The target is an SCP domain-containing protein from Gordonia, possibly a single domain of it. The site is a strand flanked by helices and loops, and the binder is a 118-residue nanobody.

Target sequence: MEDELIALANAARGEGGLAGVWVHPGLVRFARAHAERLAGELNLYHQDLTPVLNETDLNWAAENIACGQPDAATAHLAWWNSPGHHANIMNPEFDQIGVGVAQGRNGTWFYVQLFGRRETLA

Starting nanobody: EVQLVESGGGLVQPGGSLRLSCAASGFLVIDNNNSWVRQAPGKGLEWIGQIEDLASMRYNPSLKSLVTISRDNSKNTLYLQMNSLRAEDTATYYCARNIIYGDEFDYWGQGTTVTVSS

Predicted structure:
């Protein structure tokens, strides 16, 4: 699921004339940790992005979350059809991505997609 | 009646730390984009960073390592944590609300002054 969501985001960006986003190991770690947290609590809320920015070389981060969709394609479509989530996917300033997916004990899937921008000095 | 009130400024020694607060009223910080901006004596405005909600955070790349922006939604308050302060960080620090769909600001606080003595 995680690789599919990355591929879907990059396909959408390519169709829109944007550069693709690169997988960032820090974003992957934070996205997976938060997806596991959401799945463990059976609750949907955004994480605090301060640790994401403090522990990475990124100066901009944004988060899309979802739960309940049965697969990656359905989760992506839900974000695509939501203006705020869509804007994150299609932000030309983002160059990094990380995705985490976890399943709650009741079978519900939780999806966390992080985007980031590397500091311009790099 | 939108208001932003900064506090926590003062005199600090080089190498010290300081946390500024911005109490907001008339709107919810969670529903809006808010920025910290500073102005050193005799200089122009320098944008520090912004927080929309927990879903997006952005910093000026040259200041990212020096500062941390946060908020407490239950207190409707924004914070700016500054560490390892230097004389060049002496400035008036403002809290501002971003205009929806723009990089401009529609409301500003009065500012709080930070002086880093050498």
């Amino acid at each position: 699921m995680e690789d599919e969501l990355i591929a879907l985001a990059n396909a959408a960006r390519g169709e829109g004339g944007l550069a693709g986003v690169w997988v960032h190991p820090g974003l992957v770690r934070f996205a997976r940790a938060h997806a596991e947290r959401l799945a463990g609590e059976l609750n949907l809320y955004h994480q605090d992005l301060t640790p994401v920015l403090n522990e990475t070389d990124l100066n901009w981060a944004a988060e899309n979350i979802a739960c309940g969709q049965p697969d990656a394609a359905t989760a992506h479509l839900a974000w695509w059809n939501s203006p705020g989530h869509h804007a994150n996917i299609m932000n030309p300033e983002f160059d990094q991505i990380g995705v985490g997916v976890a399943q709650g004990r009741n079978g519900t899937w939780f999806y966390v997609q992080l985007f980031g921008r590397r500091e311009t000095l790099a | 009646e939108v208001q932003l009130v900064e506090s926590g400024g003062g005199l600090v020694q080089p190498g010290g730390s300081l946390r500024l607060s911005c109490a907001a009223s008339g709107f919810l910080v969670i529903d809006n984009n808010n920025s910290w901006v500073r102005q050193a004596p005799g200089k122009g405005l320098e944008w520090i960073g912004q927080i929309e909600d927990l879903a997006s955070m952005r910093y000026n790349p040259s200041l990212k390592s020096l500062v941390t922006i946060s908020r407490d939604n239950s207190k409707n308050t924004l914070y700016l944590q500054m560490n390892s302060l230097r004389a060049e960080d002496t400035a008036t620090y403002y809290c501002a609300r971003n205009i929806i769909y723009g990089d401009e600001f529609d409301y500003w606080g009065q500012g709080t002054t930070v002086t880093v003595s050498s």

Every structure and binding verdict here comes from calculation, with no experiment behind it. Numbering is sequential along each chain, not by an antibody scheme, and residues belong to the binder unless marked as the target's.

At the start, CDR2 lies along target strand N59 to N64, with binder M57 and Y59 pairing with it backbone to backbone. Framework K64 hydrogen-bonds to the backbone of target L53, T56 and L58 and forms a salt bridge with target E119. Each variant is made from the parent sequence, the best design so far, and compared with it.

## Variant 1

Problem: R58 in CDR2 rests against target W60. What does the swap R58V do?

Solution: Predicted affinity decreases, and the parent sequence stays. No reliable pose emerges, but short, branched valine probably cannot stand in for arginine's flexible, charged side chain against the tryptophan ring.

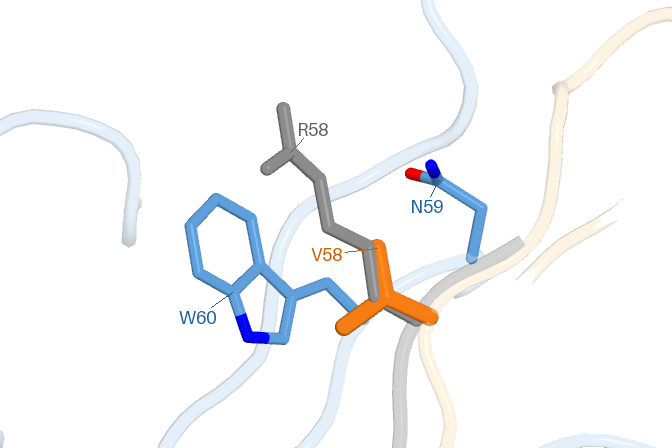
R58V laid onto the earlier pose near target N59 and W60, with the old side chain gray, the new one orange and target residues blue. These views use one predicted model apiece and draw its polar contacts as dashes; the discussion ignores those that don't recur across predictions.

## Variant 2

Problem: In CDR2, A55 touches target H46, and M57 touches target L49 and T50. How do A55G and M57L fare together?

Solution: The pair is a predicted gain and becomes the parent sequence. L57 keeps the backbone bond to target A61 and nestles against target L49 and L53. G55 grazes target L49, and S56 loses its hydrogen bond to target W60. Leucine may suit this hydrophobic patch, though neither swap is tested alone.

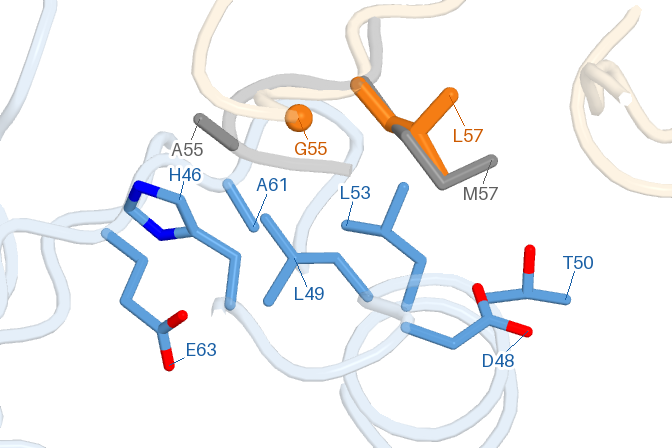
M57L and A55G near target H46, L49, T50, L53 and A61.

## Variant 3

Problem: L57 contacts target L49 and L53, while Y59 leans on target L53 and pairs with target N59. What follows from L57Y and Y59F?

Solution: Computed binding goes down sharply, and neither swap is kept. The pose is uncertain. Tyrosine may be too bulky at 57, or the hydroxyl removed at 59 may matter.

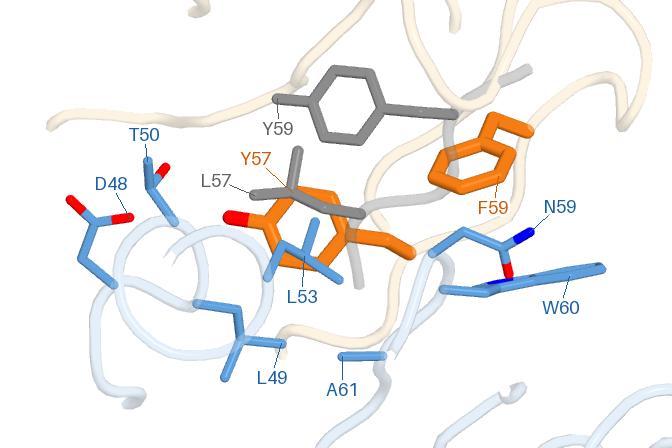
L57Y and Y59F near target L49, L53, N59 and A61.

## Variant 4

Problem: L57W and R58F put aromatic rings where the binder touches target L49, L53 and W60. Does the prediction rise or fall?

Solution: This variant is far inferior by the score and is set aside. It has no dependable pose; two rigid rings could disturb the neighboring backbone pairing.

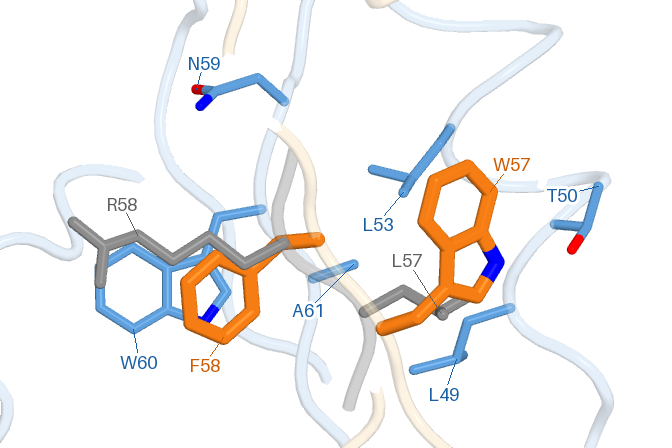
L57W and R58F laid onto the earlier pose near target L49, L53 and W60.

## Variant 5

Problem: L54 in CDR2 lies against target G84 and H85, and its backbone bonds to target H46. R58 touches target W60. What comes of L54Y with R58V?

Solution: A large predicted loss leaves the parent sequence in place. The complex cannot be modelled with confidence. R58V alone costs less in the starting design, which suggests that tyrosine adds to the damage.

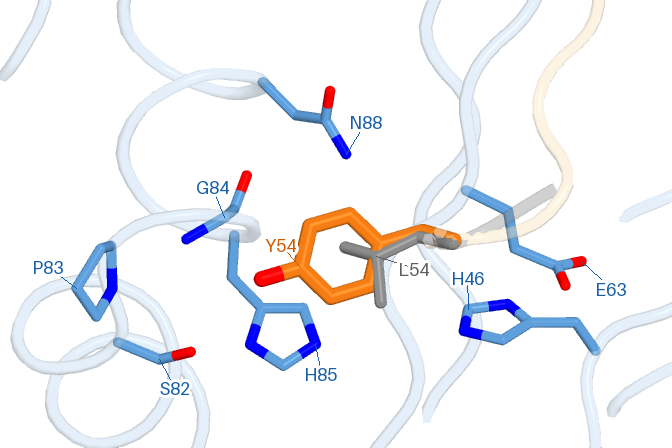
L54Y laid onto the earlier pose near target H46, G84 and H85.

## Variant 6

Problem: E52 in CDR2 only brushes target W60 and N88, while R58 rests on that same tryptophan. How do E52V and R58Y compare?

Solution: The variant is predicted to bind far worse and is dropped. No clear pose explains why, though both swaps remove a charged side chain near target W60.

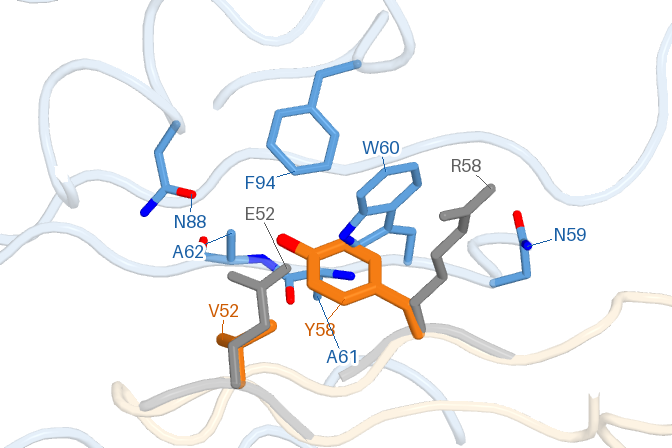
R58Y and E52V laid onto the earlier pose near target N59, W60 and N88.

## Variant 7

Problem: S56 in CDR2 sits against target A62. Y101 in CDR3 touches target G84 and A87, hydrogen-bonding to the glycine's backbone. What do S56R and Y101F do?

Solution: Predicted affinity decreases steeply, so both are discarded. With no trustworthy pose, one guess is that arginine lacks room beside the target strand.

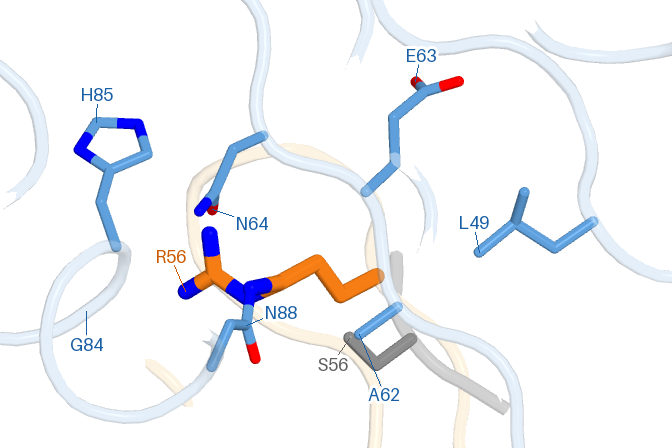
S56R near target A62, E63 and N88.

## Variant 8

Problem: Y101L removes the ring and hydroxyl facing target G84 and A87. What is the effect?

Solution: Computed binding is about unchanged, and the parent sequence keeps tyrosine. L101 makes no lasting target contact, while K64 gains packing against target E119. The tyrosine's contacts appear dispensable here, or their loss is offset.

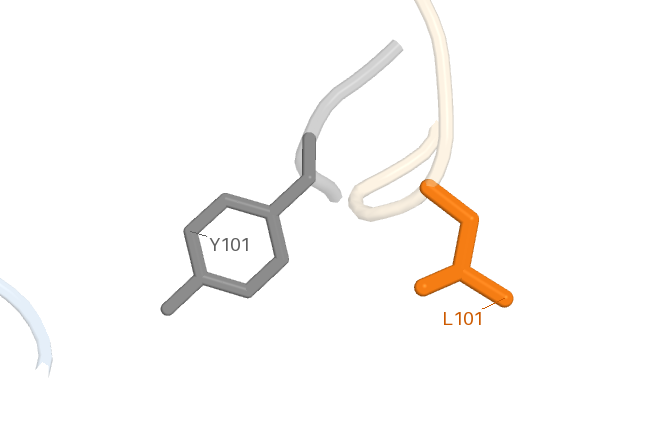
Y101L with the old binder laid onto the new pose and no target residue near enough to draw.

## Variant 9

Problem: L54 contacts target H46, G84 and H85, whereas I100 in CDR3 has no stable partner on the target. How do L54G and I100D fare?

Solution: The pair is inferior by the score and is not retained. G54 only skims target H46, and D100 remains unengaged. Lost leucine packing is the likelier cause.

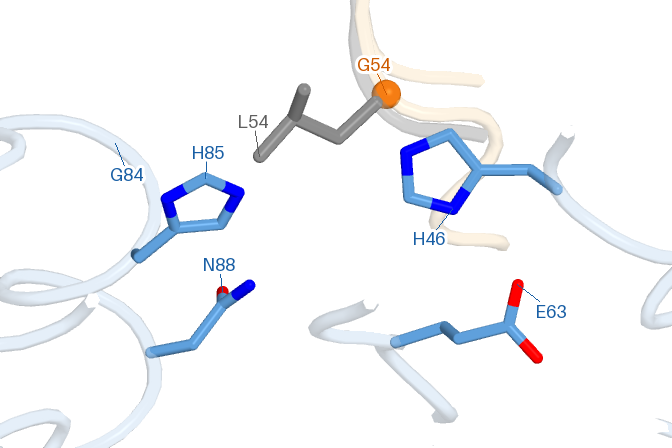
L54G near target H46, G84 and H85.

## Variant 10

Problem: L57 sits against target L49 and L53 and pairs with target A61. What happens with L57H?

Solution: The result is a large predicted loss, so leucine stays. Although the pose is unreliable, a polar ring is plausibly a poor partner for the two target leucines.

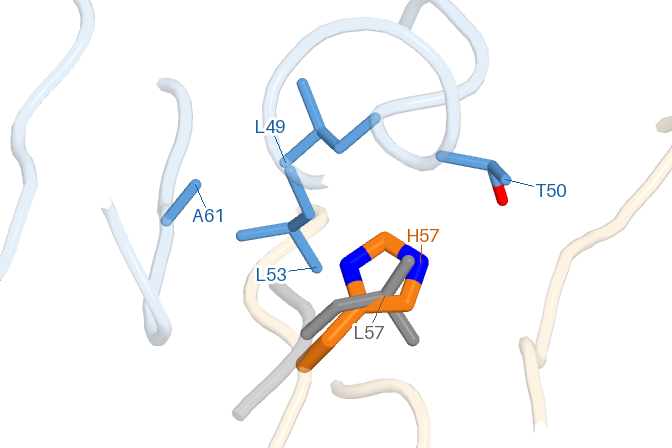
L57H near target L49, T50, L53 and A61.

## Variant 11

Problem: L54G removes the side chain facing target G84 and H85, and F105Y alters a CDR3 residue without regular target contact. What results?

Solution: Computed binding goes down, and neither swap carries forward. G54 again just grazes target H46, and Y105 finds no partner, so suspicion falls on L54G.

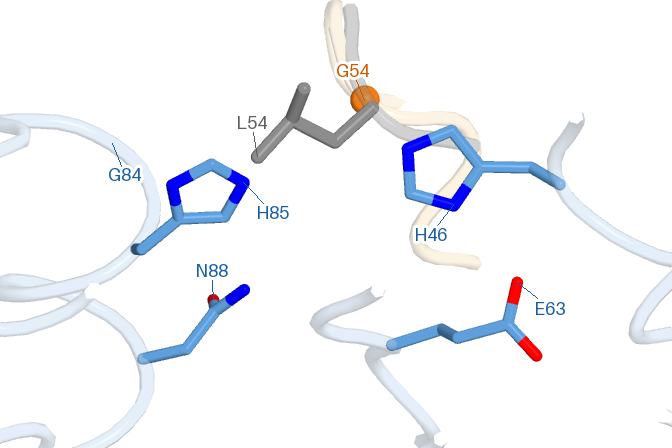
L54G beside target H46, E63, G84 and H85.

## Variant 12

Problem: R58 lies on target W60. How does a second tryptophan, from R58W, perform there?

Solution: It is predicted to bind far worse, and arginine remains. No convincing pose forms. Size and aromatic surface apparently cannot replace arginine, perhaps because its positive charge interacts favorably with the target ring.

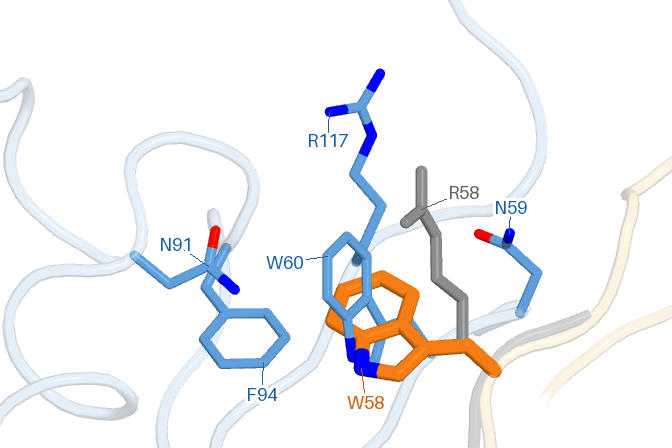
R58W laid onto the earlier pose near target N59, W60 and F94.

## Variant 13

Problem: L54 packs against target G84 and H85 and bonds to target H46. What does L54G do alone?

Solution: Predicted affinity decreases, and leucine is retained. The packing and backbone hydrogen bond vanish, leaving a faint touch on target H46. This swap alone could account for variants 9 and 11.

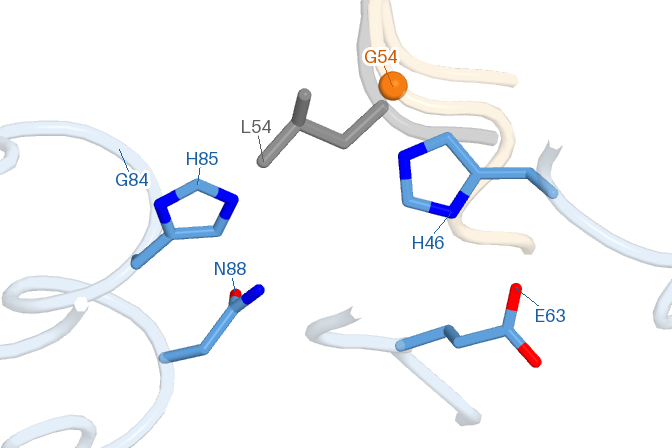
L54G with target H46, G84, H85 and N88.

## Variant 14

Problem: N34 in CDR1 has no persistent target contact, and S56 touches target A62. What follows from N34L and S56G?

Solution: The variant is far superior by the score and becomes the parent sequence. L34 stays off the target, G56 lightly touches target L49, A61 and A62, and E52 now packs against and hydrogen-bonds to target W60. Glycine may let CDR2 settle better, or leucine may act within the nanobody; their effects cannot be separated.

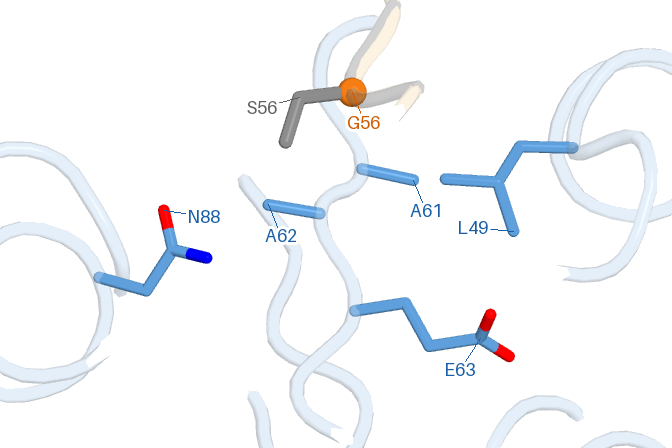
S56G near target L49, A61 and A62.

## Variant 15

Problem: G55 grazes target L49, and Y59 contacts target L53 and N59. How do G55I and Y59H fare?

Solution: Computed binding goes down a long way, and both are rejected. No firm pose is available. Isoleucine may strain the loop, while histidine may cover target L53 less well.

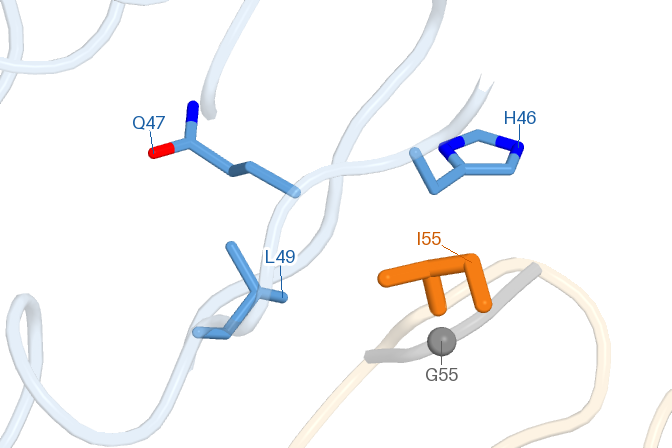
G55I near target H46, Q47 and L49.

## Variant 16

Problem: E52 hydrogen-bonds to target W60, and G55 sits just within reach of target L49. What do E52M and G55F bring?

Solution: They bring a large predicted loss and are left behind. M52 touches target W60 without the hydrogen bond, and F55 lies on target H46. L54 loses its bond to target H46 and its packing on target H85, while L57 leaves target T50. The ring may displace the loop, though losing glutamate could also contribute.

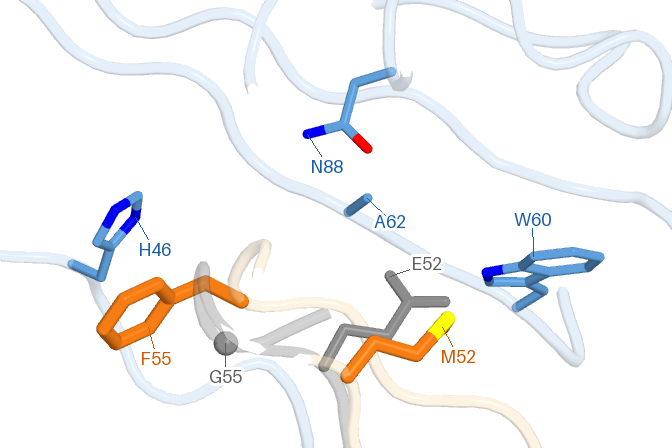
G55F and E52M near target H46, W60, A62 and N88.

## Variant 17

Problem: L54 contacts target H46, G84 and H85, and Y101 now rests on target A87. What happens with L54Y and Y101L?

Solution: Predicted affinity decreases greatly, and the parent sequence stands. Y54 keeps only target G84, and L101 disengages. Since Y101L is neutral in an earlier background, a poor fit of tyrosine at 54 is the likelier cause.

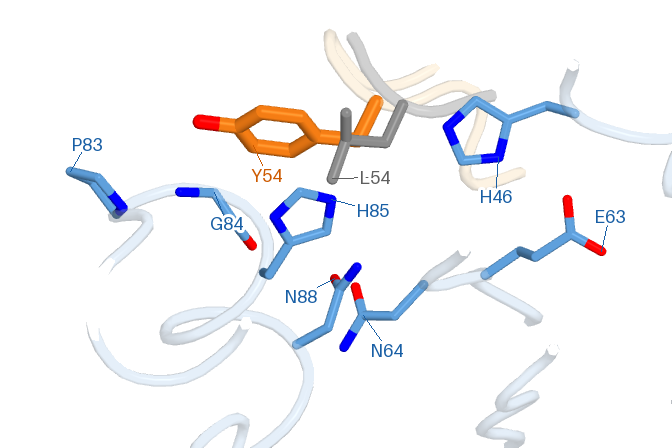
L54Y near target H46, P83, G84 and H85.

## Variant 18

Problem: N33 in CDR1 makes no consistent contact with the target. What does N33W do?

Solution: Computed binding goes up, and the swap joins the parent sequence. W33 only brushes target W60, but Y101 regains its packing and hydrogen bond with target G84, while L57 loses contact with target T50. The benefit may be indirect, through a small shift in pose.

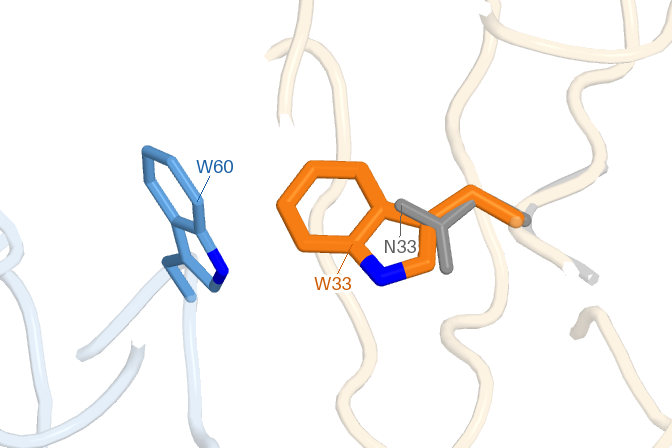
N33W near target W60.

## Variant 19

Problem: R58 rests on target W60. How does the uncharged, aliphatic side chain of R58L compare?

Solution: It is far inferior by the score and is not adopted. L58 packs against target N59 and W60, so contacts alone do not explain the drop. Arginine's charge or reach may be what is missing.

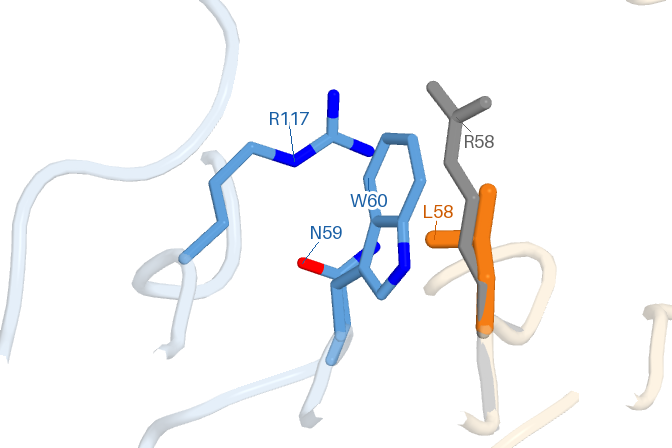
R58L near target N59, W60 and R117.

## What the predictions favor

The best design is variant 18, which carries N33W, N34L, A55G, S56G and M57L. It is predicted to bind far better than the start, with a confidently modelled interface.

Final sequence: EVQLVESGGGLVQPGGSLRLSCAASGFLVIDNWLSWVRQAPGKGLEWIGQIEDLGGLRYNPSLKSLVTISRDNSKNTLYLQMNSLRAEDTATYYCARNIIYGDEFDYWGQGTTVTVSS

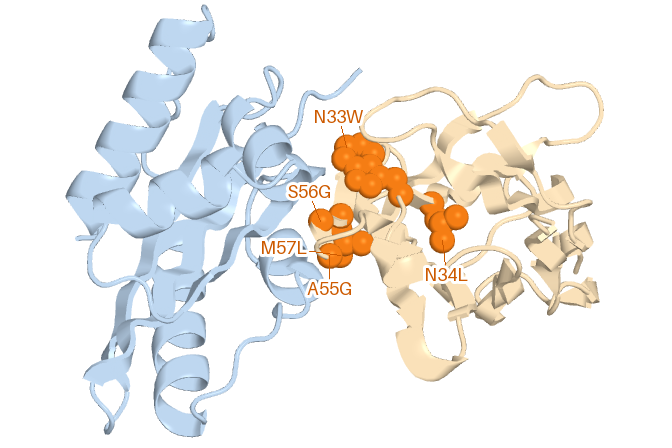
The final complex, with the target pale blue, the binder pale orange and side chains that differ from the start as orange spheres.

CDR2 carries most of the interface, with the backbones of L57 and Y59 paired to target A61 and N59. The predictions favor leucine at 57 against target L49 and L53, leucine at 54 against target G84 and H85, and arginine at 58 on target W60, which also hydrogen-bonds to E52. Framework K64 adds hydrogen bonds and a salt bridge, and T68 touches target T50, though neither is varied. Y101 reaches target G84 and A87 but seems less critical.

Tryptophan is favored at 33. Glycines at 55 and 56 and leucine at 34 accompany predicted gains, although each arrives in a pair. The predictions argue against replacing R58 with hydrophobic or aromatic residues, putting rings at 57, and trimming 54 to glycine. Less certainly, they also disfavor tyrosine at 54, bulk at 55 or 56, and changes to E52 or Y59.